Side-chain changes in a minibinder directed at GemA

A protein surface crowded with arginine and lysine poses a chemical problem: its charges are comfortable in water, and a binder must compensate for any water it displaces. The site on the bacterial regulatory protein GemA was such a surface, mostly helical, with acidic, aliphatic and aromatic side chains scattered among the basic ones. Variants of a 63-residue minibinder were ranked against it, each compared with the best design so far, called the parent sequence. All structures and binding effects were computed, and none was measured.

Target sequence: MPDVSSDREYRRRALAKIHIAKKELGLSDEEYRDLVSSAVPGKQSAADLTDGELRLLLDRLAELGWRPRLPRVAERPLPPMVWKARELWLQLHRAGKVHNPSWAALGRFTKRMTGVGDLRRLSVKQATVVIEALKQWLERVE

Starting binder sequence: SDEEFDKLYEFLEKLLVEKIKEYGVELSDEEFFNVLYILVYYASNYDIDKEELVRDIVKSLAQ

Folding the sequences together gives this model.
Amino acid sequence: MPDVSSDREYRRRALAKIHIAKKELGLSDEEYRDLVSSAVPGKQSAADLTDGELRLLLDRLAELGWRPRLPRVAERPLPPMVWKARELWLQLHRAGKVHNPSWAALGRFTKRMTGVGDLRRLSVKQATVVIEALKQWLERVE
Amino acid sequence: SDEEFDKLYEFLEKLLVEKIKEYGVELSDEEFFNVLYILVYYASNYDIDKEELVRDIVKSLAQ
Repeated sequence: MPDVSSDREYRRRALAKIHIAKKELGLSDEEYRDLVSSAVPGKQSAADLTDGELRLLLDRLAELGWRPRLPRVAERPLPPMVWKARELWLQLHRAGKVHNPSWAALGRFTKRMTGVGDLRRLSVKQATVVIEALKQWLERVE
Repeated sequence: SDEEFDKLYEFLEKLLVEKIKEYGVELSDEEFFNVLYILVYYASNYDIDKEELVRDIVKSLAQ
């Protein structure tokens, strides 16, 4: 799968899994650093590991009994129409019509408009409602 | 709940902004959201140290 070759996405997911495992195995900071060093000599921080070294560390955690649990809904890409909504949100902010330019604020607006605040789960119809509302807001003379 | 999700989302976004500034990392809006997406997903489903995770992700991006 081409998506496996995305170094940045792989790294973010691997780091998240490692921190889950640290917590679920009950490792102290010292035990964690020792585990990292045992898996990859000379390194004590997961942030410094290459992709291959991250894989080795995950293998080591599995040897200690950690088993990953991943809900599949989080694996979905962000719908393209959500990026359009984000662009409009930032235009509204630059026009002074929206105070808070954050993704969280867009999420709250989206929830108000569609009942769904998780941008990953917007249907095409829901995203269309949001986009049209934002376009109309941007075009209003008030 | 919806309120807990909104508060978590806001907290993680602020934390991410803080850490990218601290480590001098520059992310496109797309990259920023993709990182935030991962943070919200894992923090909402698992008990994790949010500050440590964000720090490690951002430090990794600085390299």

1. The first variant carried F33N, in helix 2 of the binder. The starting design could not be placed reliably on GemA, so Phe33 had no assignable partners. When the change was introduced, predicted binding weakened. The variant could not be placed either, so contacts offered no explanation, and Phe33 stayed.

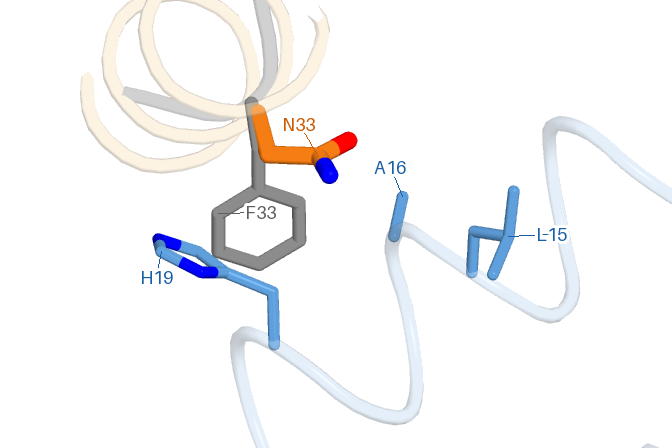
F33N near target Leu15, Ala16 and His19, with the old side chain in gray, the new one in orange and target residues in blue. Here and below, any dashes link polar atoms that lie close in one sampled model; the text follows the consensus of the predictions, so the two can differ.

2. D29H replaced an aspartate of helix 2 whose partners were likewise unknown. The prediction called for reduced binding. The binder's position remained uncertain, leaving the cause open, and the starting design remained the parent sequence.

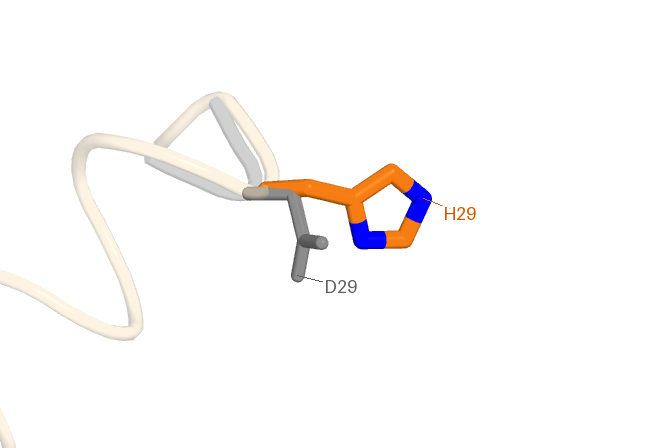
D29H, with no target residue near enough to be drawn.

3. E30R reversed the charge of the next binder residue, Glu30, which also had no defined contacts. According to the prediction, this variant bound better than the parent sequence. The complex now took a definite shape, with Arg30 lying against target Trp83 and forming a salt bridge to target Glu9. Replacing a possible repulsion with an attraction may have helped settle the binder in this sequence background. E30R was carried forward.

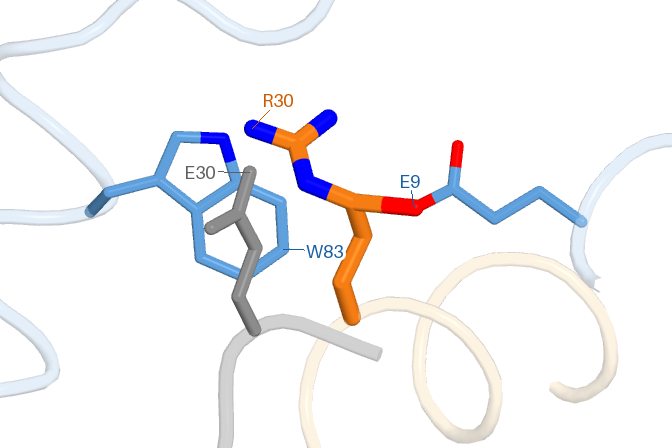
E30R with target Glu9 and Trp83.

4. F33N was tried again in the new parent sequence, where Phe33 rested among target Leu78, Trp103 and Arg120. The change appeared to leave predicted affinity far lower, and no dependable binding arrangement remained. A small polar amide probably could not replace a phenyl ring in these largely nonpolar surroundings. Phe33 was retained.

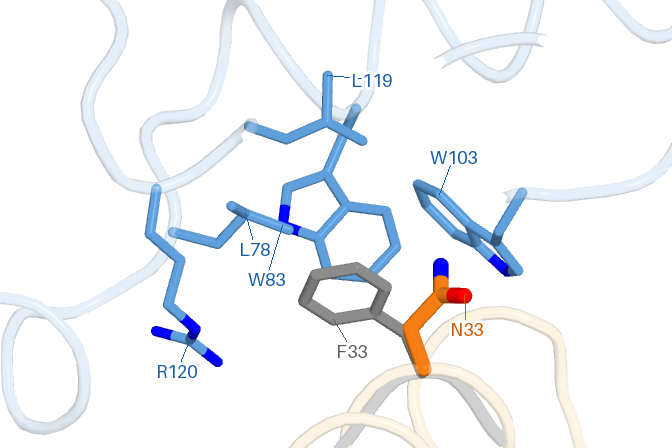
F33N with target Leu78, Trp83, Trp103, Leu119 and Arg120.

5. D29W and E52Y exchanged two binder acids for aromatic residues. Asp29 had formed a salt bridge with target Arg86 and a hydrogen bond with target Trp103, while Glu52, in helix 3, had paired with target Lys23. The calculation classed the variant as strongly affinity-reducing and could no longer place it with confidence. Losing the charge pairs was a plausible cause, though neither change could be blamed alone. Both were dropped.

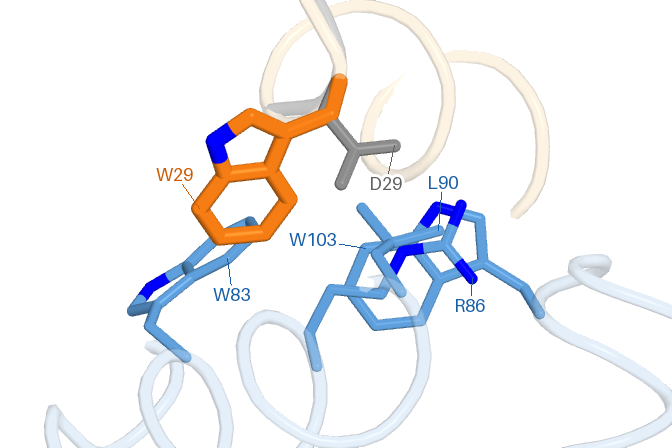
D29W with target Trp83, Arg86, Leu90 and Trp103.

6. R30Y removed the binder arginine that touched target Glu9 and Trp83. With tyrosine in its place, modelled binding weakened. Tyr30 kept only the tryptophan contact, and the binder shifted, its Tyr42 and Tyr46 reaching target Ala16 and Ile20 while its Glu31 drew back from target Arg8 and Arg12. These gains apparently did not repay the losses, which included the salt bridge to target Glu9. Arg30 stayed.

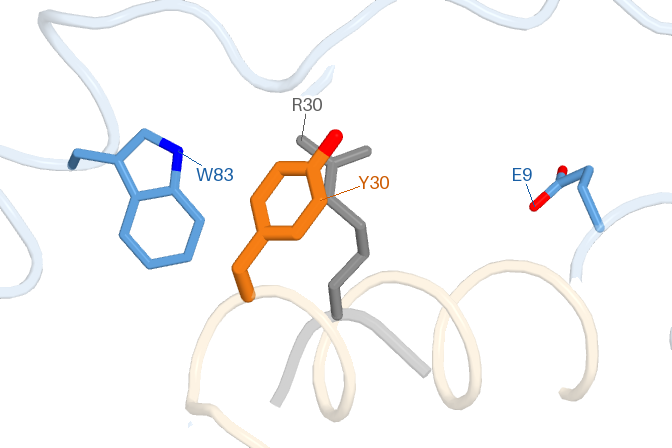
R30Y with target Glu9 and Trp83.

7. R30E restored the original glutamate and came together with Y37D in helix 2. Arg30 had contacted target Glu9 and Trp83, and Tyr37 target Ala74 and Arg120. The predicted verdict was essentially no effect on binding. In a shifted complex, Glu30 touched target Trp83 and Asp37 formed a salt bridge with target Arg120. One charge pair may have compensated for the other, suggesting that arginine at binder position 30 was not indispensable. The parent sequence was kept.

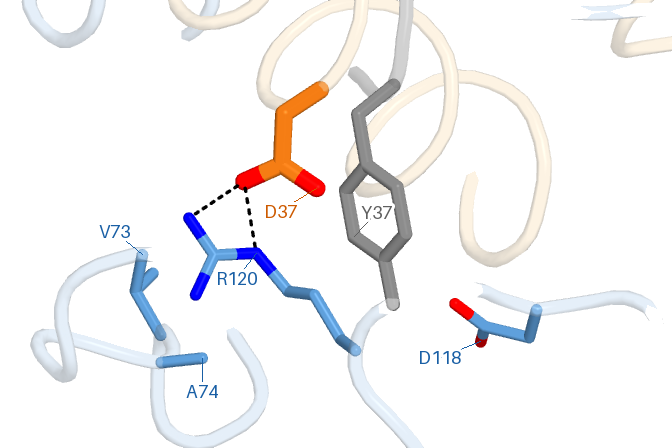
Y37D with target Val73, Ala74, Asp118 and Arg120.

8. Y37M was combined with D56Q. Tyr37 had lain against target Ala74 and Arg120, and Asp56, in helix 3, against target His19. By the prediction, the variant bound worse than the parent sequence. Met37 still reached target Arg120, but the binder moved, bringing Gln56 to target Trp66 and its own Glu52 near target Asp59. That meeting of like charges may have contributed, although the two changes could not be judged separately. Neither was kept.

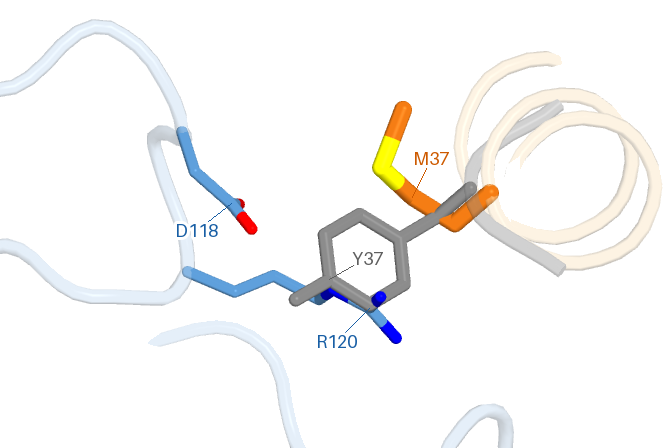
Y37M with target Asp118 and Arg120.

9. N34Y and Q63F placed rings in helix 2 and at the binder's C-terminus. Asn34 had touched target Arg13 and hydrogen-bonded to target Arg120, and Gln63 had touched target Ala47. The pair seemed to leave computed affinity much lower, with no trustworthy placement of the binder. Crowding by the larger side chains or loss of the hydrogen bond could have been responsible. The variant was set aside.

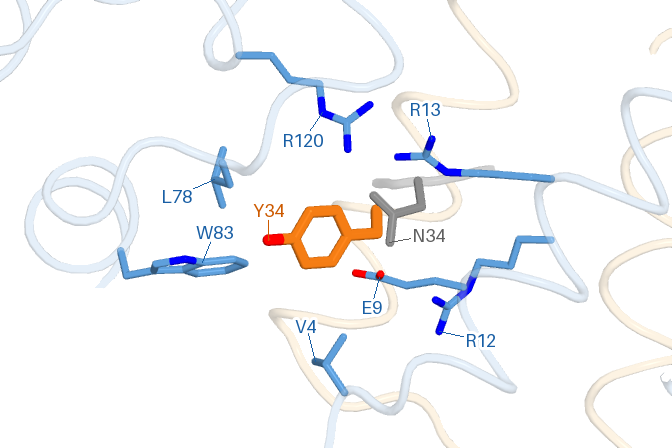
N34Y with target Glu9, Arg12, Arg13, Leu78, Trp83 and Arg120.

10. F32R altered a helix 2 phenylalanine that leaned on target Trp103. The prediction classified it as sharply affinity-reducing, and the complex lost its defined arrangement. A long, positively charged side chain may have been ill suited to so basic a target, or may have disturbed the binder's own packing. Phe32 remained.

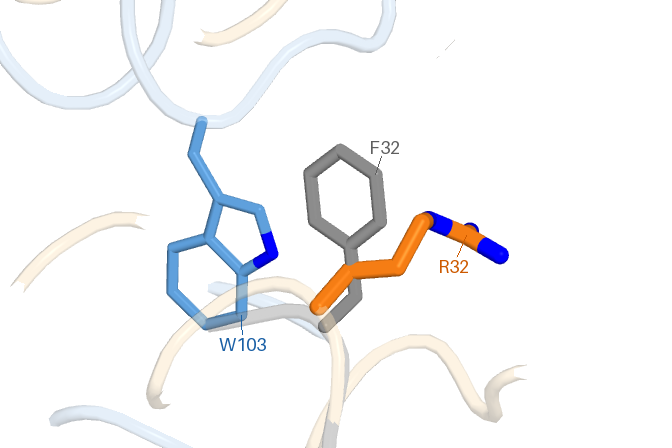
F32R with target Trp103.

11. I38E put a carboxylate in helix 2 where Ile38 had contacted target Arg13. When it was introduced into the parent sequence, predicted binding improved greatly. Glu38 formed a salt bridge with target Arg12 and touched target Val73, despite lying near the like charge of target Glu9. The binder shifted so that its Val35, Tyr41 and Tyr42 met target Arg12, Val73 and Ala16, respectively, while its Arg30 ceased to lie against target Glu9. An acid probably suited this arginine-rich helix better than a hydrocarbon did. I38E was carried forward alongside E30R.

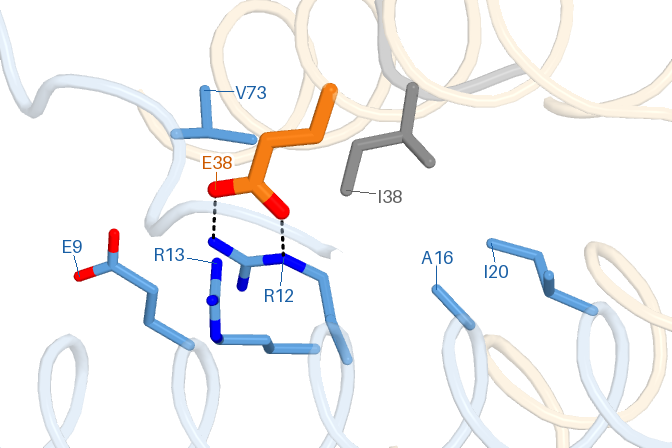
I38E with target Glu9, Arg12, Arg13, Ala16, Ile20 and Val73.

12. D29F replaced the binder aspartate that now sat against target Trp83 and Trp103, hydrogen-bonding to the latter and pairing with target Arg86. The computed call was reduced binding. Phe29 touched only target Trp83. A phenyl ring could supply neither the charge nor the hydrogen bond, a likely explanation that also agreed with the earlier histidine and tryptophan variants. The aspartate was retained.

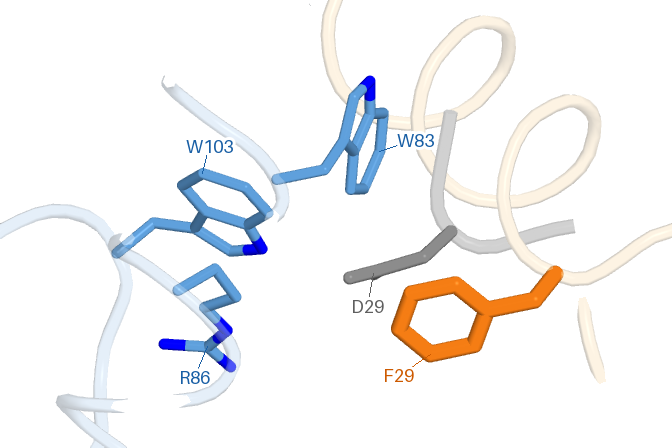
D29F with target Trp83, Arg86 and Trp103.

13. F5R and Y9L both lay in helix 1, where Phe5 had made no consistent contact with GemA and Tyr9 had touched target Trp103 and Ala104. According to the model, this variant bound better than the parent sequence. Arg5 formed a salt bridge with target Asp118, though close to target Arg120, and Leu9 had no regular partner on the target. Elsewhere, binder Glu10 reached target Ala104 and binder Lys59 paired with target Asp48. The added salt bridges may have explained the gain, but neither change was tested alone. Both were carried forward.

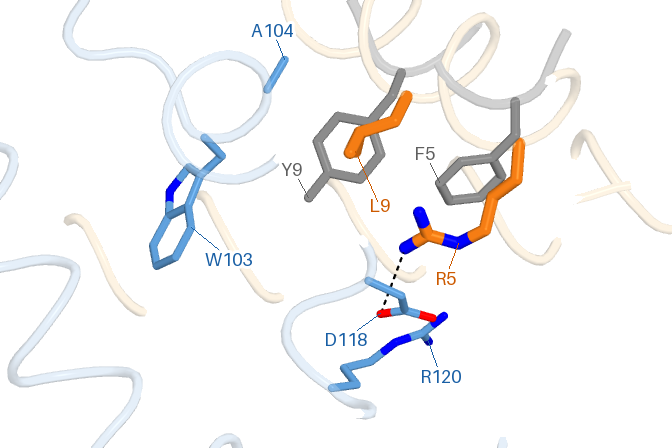
F5R and Y9L with target Trp103, Ala104, Asp118 and Arg120.

14. F32N substituted a small amide for the binder ring beside target Trp103. It appeared to leave predicted affinity about where it was. Asn32 only grazed the tryptophan, while binder Leu36 came into contact with it, perhaps in compensation. The earlier F32R result thus probably owed more to the arginine than to the missing ring, although the parent sequences differed. The change was not adopted.

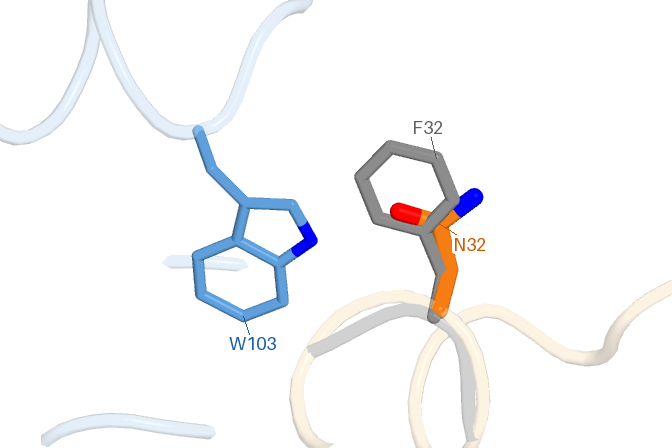
F32N with target Trp103.

15. E38D shortened the acid paired with target Arg12, and Y46L replaced a loop tyrosine that touched target Ile20 and Leu70 and hydrogen-bonded to the backbone of target Arg69. The computed classification was affinity-reducing. Asp38 kept the salt bridge, and Leu46 kept the nonpolar contacts and added target Pro71, but the hydrogen bond was gone. Either the missing hydroxyl or the shorter reach of aspartate could have mattered. Neither change was kept.

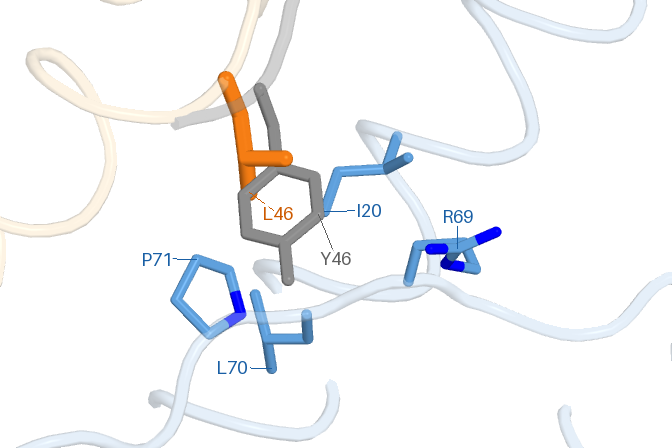
Y46L with target Ile20, Arg69, Leu70 and Pro71.

16. E13H changed a helix 1 glutamate that lay against target Ser102 and Trp103 and hydrogen-bonded to the backbone of target Trp103 and Ala104. Once histidine was introduced, predicted binding was greatly weakened. His13 merely touched target Ala104, and binder Arg5 and Glu10 also lost contacts. Backbone NH groups at the start of a helix make good partners for a carboxylate, so Glu13 had probably capped this target helix in a way histidine could not. It was retained.

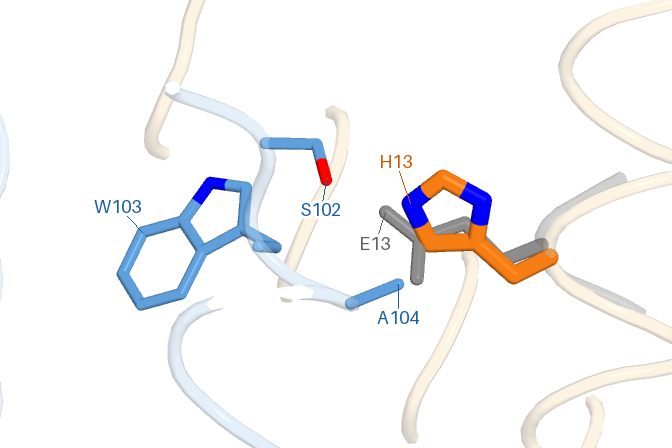
E13H with target Ser102, Trp103 and Ala104.

17. D56Y enlarged the helix 3 residue that touched target Leu15 and Ala47 and hydrogen-bonded to target His19. The prediction was for much reduced binding. Tyr56 contacted target Leu15 and His19 without the hydrogen bond, and binder Glu52 lost its salt bridge to target Lys22. A short acid probably fitted here better than a bulky ring, consistent with the earlier variant containing D56Q. The change was discarded.

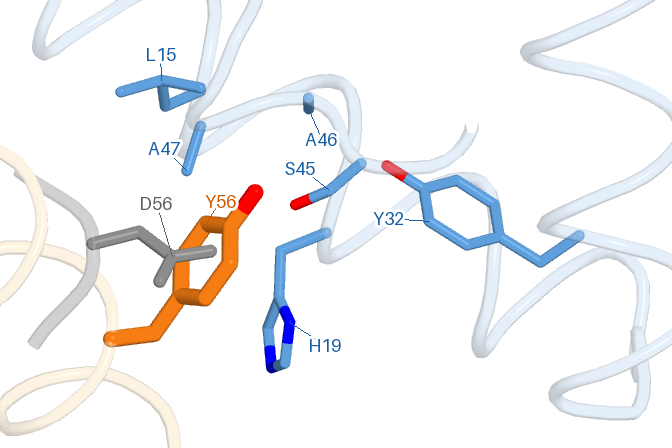
D56Y with target Leu15, His19, Tyr32, Ser45, Ala46 and Ala47.

The best design overall was variant 13, which carried F5R, Y9L, E30R and I38E. It was predicted to bind far better than the starting design, and its interface was modelled with confidence.

Final binder sequence: SDEERDKLLEFLEKLLVEKIKEYGVELSDREFFNVLYELVYYASNYDIDKEELVRDIVKSLAQ

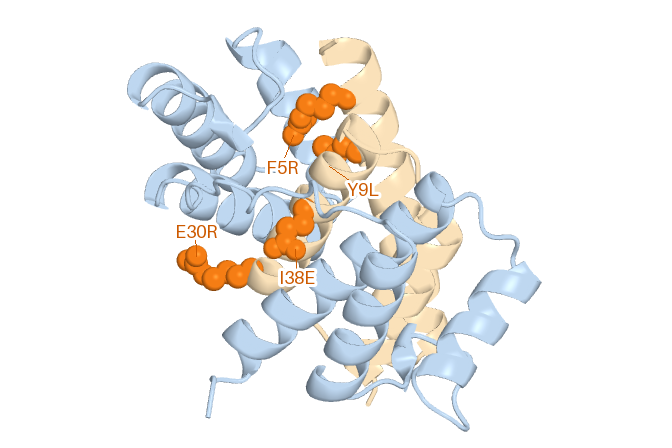
The final complex, with GemA in pale blue, the binder in pale orange and the side chains that differ from the start as orange spheres.

The predictions favored a binder that met GemA with well-placed acids. Binder Glu38 paired with target Arg12, binder Asp29 engaged target Arg86 and Trp103, binder Glu13 bonded to the backbone of target Trp103 and Ala104, and binder Asp56 bonded to target His19. Nonpolar contact complemented these, with a ring favored at binder position 33, among target Leu78, Trp83 and Trp103. Support for binder Tyr46 beside target Ile20 and Leu70, and for binder Arg5 opposite target Asp118, came only from paired changes. Arginine at binder position 30 helped early, although in the final model it touched only target Trp83.

The predictions disfavored aromatic replacements for the acids at binder positions 13, 29 and 56, asparagine at 33, and rings at 34 and 63 together. They also disfavored arginine at binder position 32, where a small neutral amide was tolerated.